The binder covered a patch on subunit F of the bacterial Na(+)-translocating NADH-quinone reductase, made up of an exposed strand and the helices and loops around it. Nonpolar and aromatic side chains lay at the centre, with charged ones, mostly acidic, around the rim. All structures and outcomes described here were computed, and none was measured.

Target sequence: METKSTMTREEIHDFGVQIVYEEMVKEGYEILGANPSPAVTPQIVARKNGKLCFVVVRTDVYPNKGRLADDREFFYNLEHAERNNAVCYFAGIGICNAAATDAGDEAAMGVPVRDAGFYVDFDGLKVMTTLDRAGAANGSGQPG

Starting sequence of the 64-residue minibinder: MAWKWELEERKNGYVVSMIHIETGKKLMAIVPFSKDDTPEEKERKKERALELGKRYVEYQDRKQ

The two are predicted to dock like this:
Amino acid sequence: METKSTMTREEIHDFGVQIVYEEMVKEGYEILGANPSPAVTPQIVARKNGKLCFVVVRTDVYPNKGRLADDREFFYNLEHAERNNAVCYFAGIGICNAAATDAGDEAAMGVPVRDAGFYVDFDGLKVMTTLDRAGAANGSGQPG
Amino acid sequence: MAWKWELEERKNGYVVSMIHIETGKKLMAIVPFSKDDTPEEKERKKERALELGKRYVEYQDRKQ
Repeated sequence: METKSTMTREEIHDFGVQIVYEEMVKEGYEILGANPSPAVTPQIVARKNGKLCFVVVRTDVYPNKGRLADDREFFYNLEHAERNNAVCYFAGIGICNAAATDAGDEAAMGVPVRDAGFYVDFDGLKVMTTLDRAGAANGSGQPG
Repeated sequence: MAWKWELEERKNGYVVSMIHIETGKKLMAIVPFSKDDTPEEKERKKERALELGKRYVEYQDRKQ
């Protein structure tokens, strides 16, 4: 039996970005570029039906999901997308060590292990807006 | 509860997706490939991914 090791925070985040990337391809997005680093904005640039899309990805481990830390981070990413005439989406990813659920070990569920299998909590792309309804009726505030 | 199921072989692993028909909640279970996986090892990982998906749905249903 292979010895398995705990994933680093960077590996967990890269995995989450990869999941979002692959889900977007499945949904018909043309991926134009990707940079998983959370120090840049966005993590994924894509296009669908002539619309440029910027996707901000954050990851966390069970029982949490990735989130934007505060309003400053939220608006920084949103305004960057708007300057580029892109729709801004948020993708929050939760990663769980699936093998830990067999042992009933809640703490271990939050410690992803390479090759152990994973449960993933991802509710799709969420449009980022300032709650202005003017664009929502035209599809600019929603994915797909 | 009724869940819609899909199994997909991706470049880096098997993904089982489960979408709750009433709520639209999406759950995923993923078993990654190792660099040196043989065809037999990949087939076992496919079975593993399906089993993980079943366990995940059961776990979610029990939480209410």

In the starting model, the binder's third strand paired with the target's strand at Phe118 and Val120, and its helix lay over the target's Tyr119. Its first strand reached the target's Glu22, Glu23 and Lys26. At each step, a script mutated the template, meaning the best design so far. All mutations were in the binder.

The first step was Lys26Arg, in the third strand, and the mutant was predicted to bind about as well as the template. Arginine kept the salt bridge to the target's Glu23 and remained close to the like charge of the target's own Lys26. The binder's Lys25 lost its salt bridges to the target's Asp121 and Asp123 at no apparent net cost. The template was unchanged.

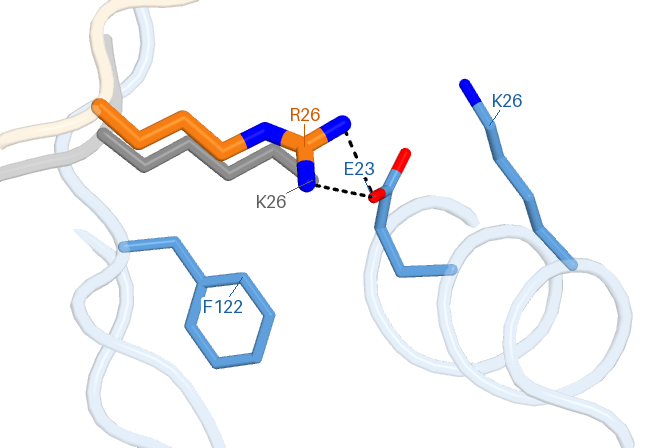
Lys26Arg beside the target's Glu23, Lys26 and Phe122, with the old side chain gray, the new one orange and target residues blue. Each close-up shows one of several predicted models, with close polar atoms joined by dashes; the text goes by what most predictions agree on, which may be fewer bonds.

Introduced into the template, Arg10Lys + Lys25Arg produced a large loss in predicted binding. In the first strand, Lys10 still lay against the target's Glu22 and paired with its charge, but no longer reached Glu23. In the third strand, Arg25 held the target's Asp121 but not Asp123. Both swaps preserved charge, so side-chain reach and shape may have mattered, though neither mutation could be blamed separately. The pair was dropped.

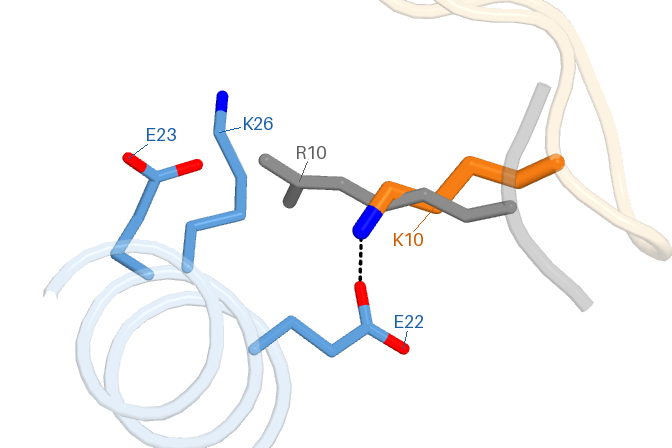
Arg10Lys with the target's Glu22, Glu23 and Lys26.

The Leu52Met variant, altered in the helix, was computed to bind about as strongly as the template. Methionine kept leucine's contacts with the target's Ala98 and Tyr119, and added contact with Gly117 and a backbone hydrogen bond to Tyr119. Elsewhere, the binder's Tyr59 lost its hydrogen bond to the target's Tyr62. Either nonpolar side chain seemed to fit, and leucine stayed.

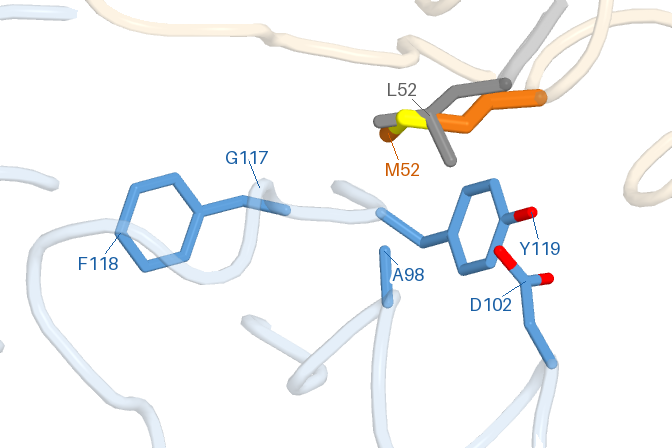
Leu52Met among the target's Ala98, Asp102, Gly117, Phe118 and Tyr119.

The Met28Asn mutant was expected to bind far less avidly than the template, and was rejected. Met28, in the third strand, had rested on the target's Ile19, Glu23 and Val120 while its backbone hydrogen-bonded to that of Val120. With asparagine, the binder could not be placed reliably. A polar amide was presumably a poor match for this largely nonpolar spot.

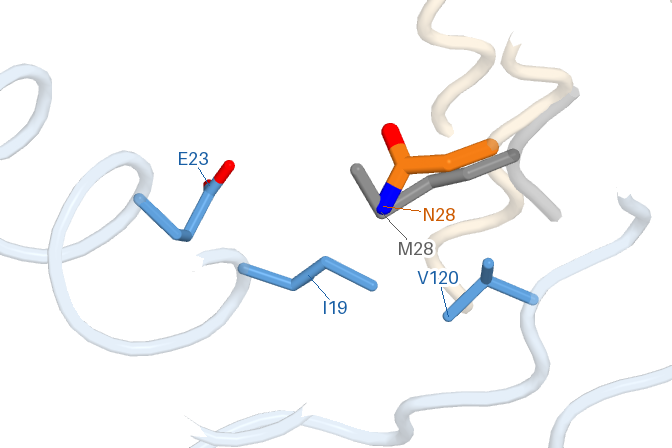
Met28Asn with the target's Ile19, Glu23 and Val120.

Tyr59Met, in the helix, produced a gain in predicted binding. The tyrosine had made a hydrogen bond to the target's Tyr62, whereas methionine settled against Tyr119, and the binder's Leu52 gained a backbone hydrogen bond to that same residue. Flexible nonpolar packing on the central ring was apparently worth more than a polar contact at the rim. This mutant became the template.

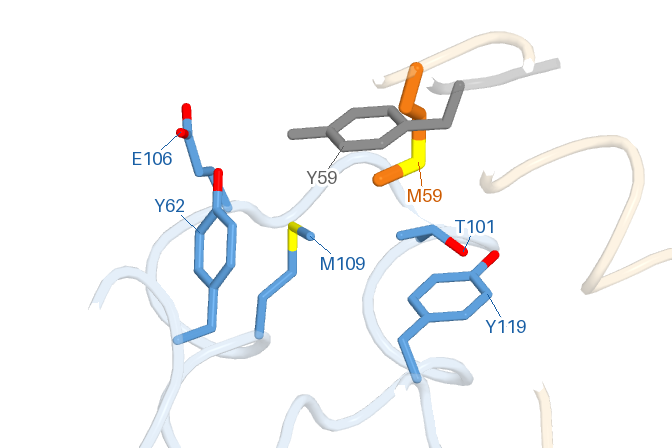
Tyr59Met with the target's Tyr62, Thr101, Glu106, Met109 and Tyr119.

The Lys63Met variant was predicted to bind about as strongly as the new template. Lys63, at the end of the helix, had only grazed the target's Tyr62, and methionine made no lasting contact. There seemed to be little at stake here, and lysine was kept.

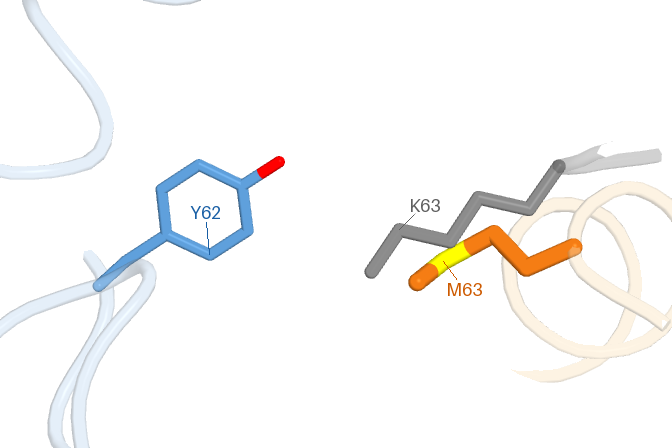
Lys63Met near the target's Tyr62.

The Glu6Asn + Met28His mutant was predicted to bind much more weakly than the template. In the first strand, neutral Asn6 gave up glutamate's salt bridge to the target's Lys26. His28 kept the backbone pairing and packing with the target's Val120, but left Ile19 and Glu23. The binder's Lys26 also lost the target's Glu23, and its Ala29 and Leu52 lost contacts with Tyr119. A polar ring at position 28 may have fitted badly, but its effect was not isolated. Neither mutation was kept.

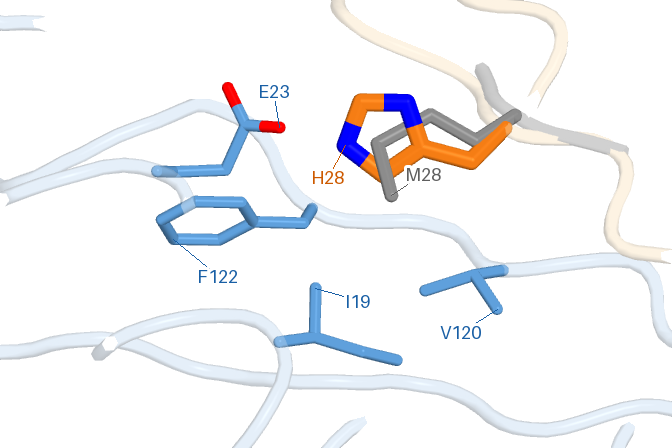
Met28His with the target's Ile19, Glu23, Val120 and Phe122.

Introduced alone, Met28Pro produced no net change in predicted binding. Like histidine, proline left the target's Ile19 and Glu23 but retained the packing and backbone hydrogen bond with Val120. The binder's Tyr56 gained a hydrogen bond to the Val120 backbone, while salt bridges from its Arg10 to Glu23 and from its Lys25 to Asp121 disappeared. Methionine's long reach thus seemed dispensable, at least when the replacement was compact and nonpolar. Met28 stayed.

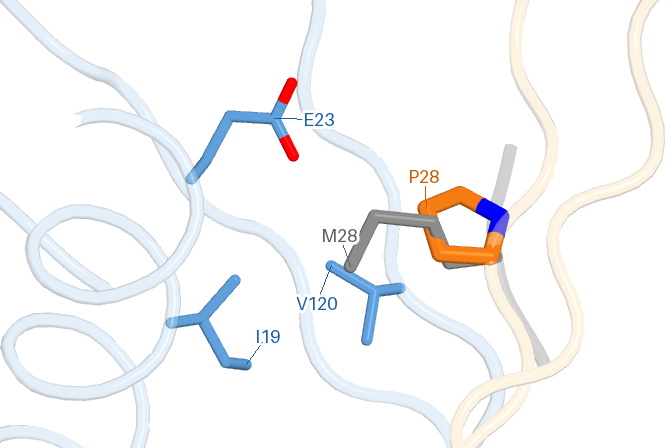
Met28Pro with the target's Ile19, Glu23 and Val120.

The Glu8Ala + Leu27Ser variant was computed to bind far less strongly, and was discarded. Ala8, in the first strand, could not replace glutamate's salt bridge to the target's Lys26. In the third strand, Leu27 had lain against the target's Asp121, while the small, polar serine only brushed Val120. Links from the binder's Lys25 to Asp121 and from its Arg55 to the target's Thr101 also went, although Met28 gained contact with Phe122. Either mutation could have been responsible.

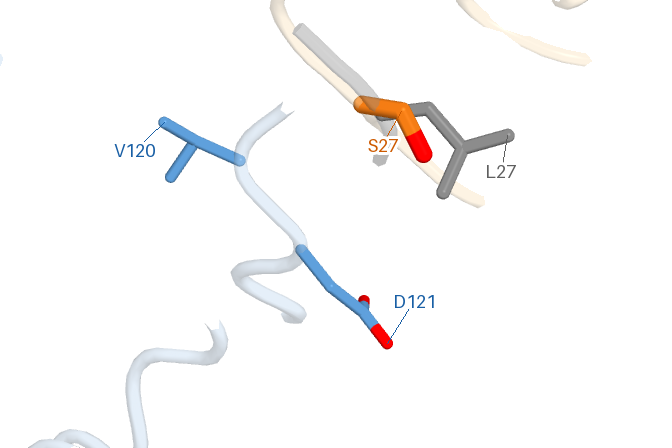
Leu27Ser with the target's Val120 and Asp121.

The Ala29Gln mutant was expected to bind much less avidly than the template. Glutamine, in the third strand, touched the target's Tyr119 as alanine had, but the binder's Lys25 and Arg55 again lost their links to Asp121 and Thr101. One interpretation was that a longer polar side chain crowded the space between the proteins and disturbed the fit. Alanine was retained.

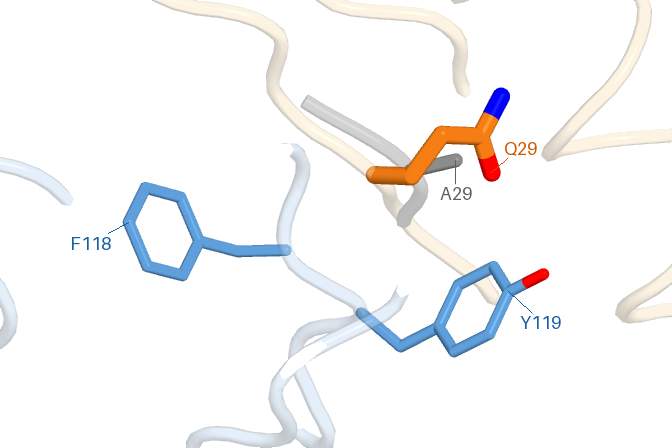
Ala29Gln with the target's Phe118 and Tyr119.

Met28Tyr + Ile30Pro produced a large loss in predicted binding, leaving no trustworthy model of the complex. Both original residues had paired with the target's strand, Met28 at Val120 and Ile30 at Phe118, and both had contacted the side chains of Ile19 and Val120. Proline lacks an amide hydrogen and may have broken the pairing at position 30, even though it was tolerated at 28. The bulky tyrosine could equally have interfered. The pair was rejected.

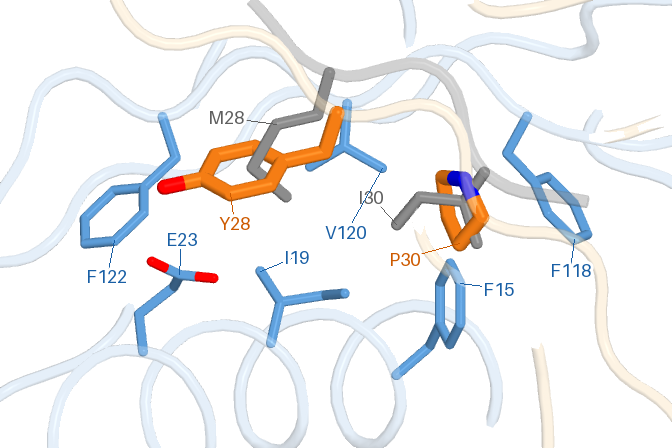
Met28Tyr + Ile30Pro with the target's Phe15, Ile19, Glu23, Phe118, Val120 and Phe122.

The Glu6Asn + Leu52Lys variant was predicted to bind less strongly than the template. Asn6 again lost the salt bridge to the target's Lys26. Lys52 preserved leucine's contacts with the target's Ala98 and Tyr119 and formed a salt bridge to Asp102, but the binder's Arg48 lost its own bridge to Asp102, and Arg55 its hydrogen bond to Thr101. The new charge may simply have competed for an acid that already had a partner. The two effects were not separated, and neither mutation was adopted.

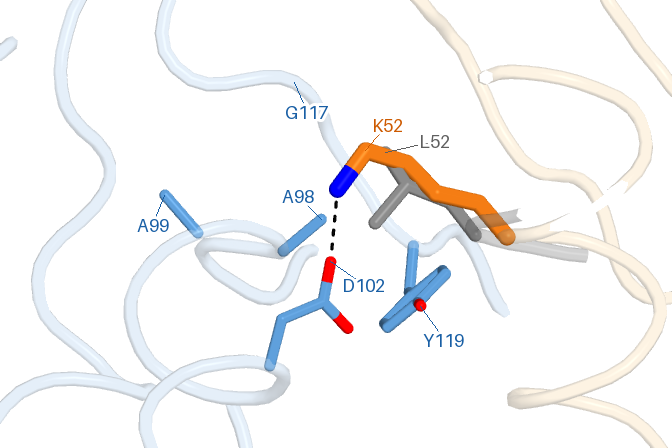
Leu52Lys among the target's Ala98, Ala99, Asp102, Gly117 and Tyr119.

The Tyr56Val mutant, changed in the helix, was predicted to bind far less avidly. Valine still touched the target's Tyr119, and the only contact lost was the salt bridge from the binder's Arg48 to the target's Asp102. That hardly explained so large a drop. A small, branched side chain may have filled the space poorly or destabilized the helix. Tyrosine stayed.

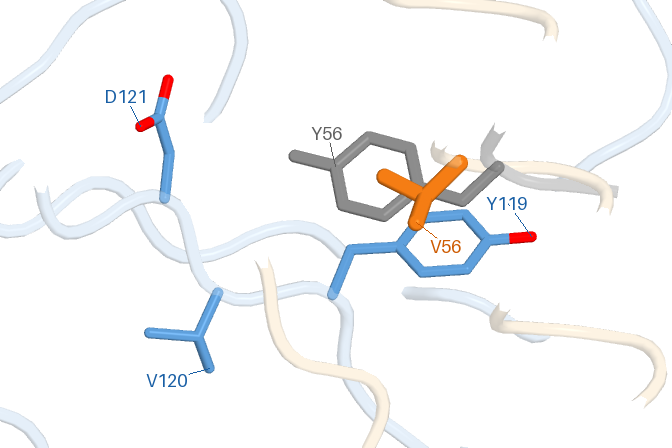
Tyr56Val with the target's Tyr119, Val120 and Asp121.

Introduced again, now into the template carrying Met59, Lys26Arg produced a gain in predicted binding. Lysine had paired with the target's Glu23, near the like charge of its Lys26, and made a backbone hydrogen bond with Phe122. Arginine bridged both Glu23 and Glu27, and made contact and a backbone hydrogen bond with Asp123. The binder's Lys25 also settled against Asp123, while Ala29 and Leu52 lost contacts with Tyr119. The broad guanidinium group plausibly suited this acidic rim, but the neutral first step suggested that the benefit depended on the rest of the binder. This mutant became the template.

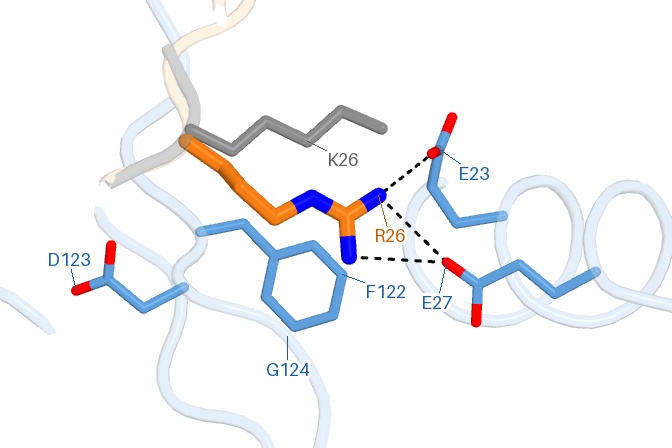
Lys26Arg with the target's Glu23, Glu27, Phe122, Asp123 and Gly124.

The Asn12His + Ala29Arg variant was computed to bind far less strongly, and no dependable placement of the binder emerged. Asn12, in a loop, had only skimmed the target's Gln18, and Ala29 had lightly touched Phe118 and Tyr119. Given the glutamine result, crowding by Arg29 was the likelier cause, though His12 was not tested alone. The pair was dropped.

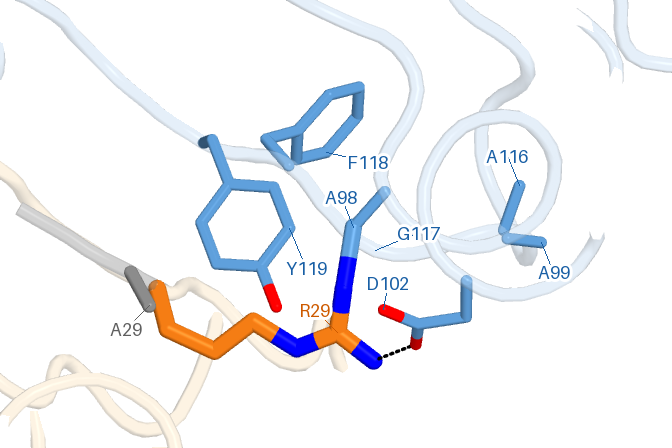
Ala29Arg with the target's Ala98, Ala99, Asp102, Ala116, Gly117, Phe118 and Tyr119.

The Asp36Gly + Gln60Tyr mutant was expected to bind more avidly than the template, and replaced it. Neither position 36, in a loop, nor position 60, in the helix, made steady contact with the target before or after. The contacts therefore offered no explanation. An effect on the binder's own fold or charge was possible, and neither mutation could take the credit alone.

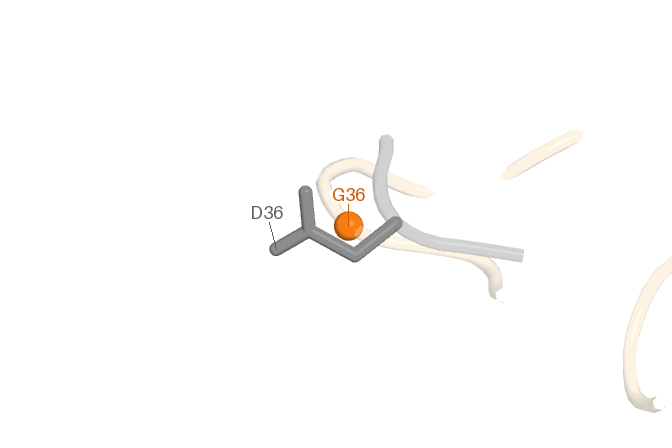
Asp36Gly, with no target residue close enough to be drawn.

Glu8Asn produced no net change in predicted binding, so glutamate stayed. The salt bridge to the target's Lys26 gave way to a glancing contact. This exposed bridge thus seemed dispensable, perhaps because the binder's Glu6 served the same lysine. In hindsight, that cast more suspicion on Leu27Ser in the earlier double mutant, although alanine and asparagine need not behave alike.

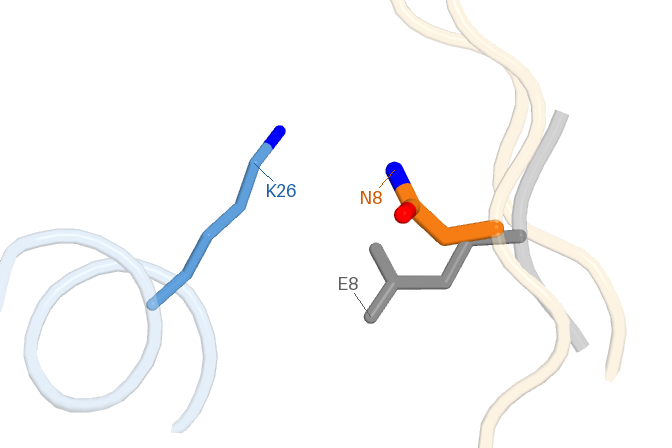
Glu8Asn near the target's Lys26.

The best design overall carried Lys26Arg + Asp36Gly + Tyr59Met + Gln60Tyr. It was predicted to bind far better than the starting design, with a confidently modelled interface.

Final sequence: MAWKWELEERKNGYVVSMIHIETGKRLMAIVPFSKGDTPEEKERKKERALELGKRYVEMYDRKQ

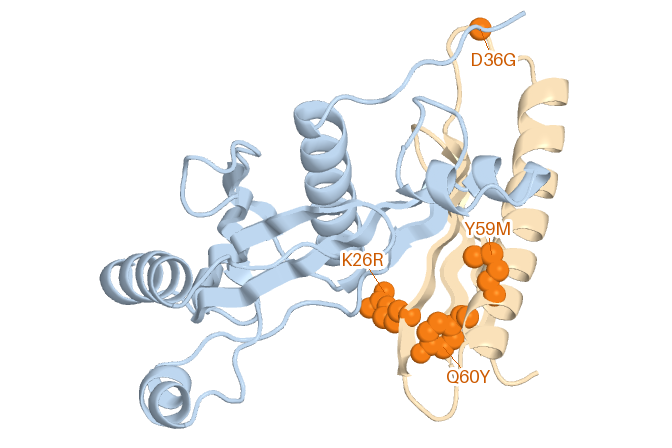
The whole final complex, with the target pale blue, the binder pale orange and side chains that differ from the start as orange spheres.

The predictions favored a binder that paired its third strand with the target's Phe118 and Val120 and packed nonpolar side chains beside that pairing. In the final model, Met28 and Ile30 covered the target's Ile19 and Val120, with Ile30 also reaching Phe15 and Pro32 resting on Phe118. Position 28 accepted methionine or proline, and position 29 did best as a small alanine. Over the target's Tyr119, the helix fared best with leucine or methionine at 52, a large tyrosine at 56 and methionine at 59, which also reached the target's Thr101 and Met109.

Around this core, the models favored positive charge facing the target's acids: Arg10 at Glu22 and Glu23, Lys25 at Asp121 and Asp123, Arg26 at Glu23, and Arg48 and Arg55 at Asp102. Opposite the target's Lys26, glutamate was replaceable at position 8, while its loss at 6 was seen only in double mutants predicted to be weaker. The predictions argued against asparagine at 28, long polar side chains at 29 and valine at 56. On the weaker evidence of paired mutations, they also argued against aromatic rings at 28, serine at 27, proline at 30, lysine at 52 and exchanging the basic residues at 10 and 25.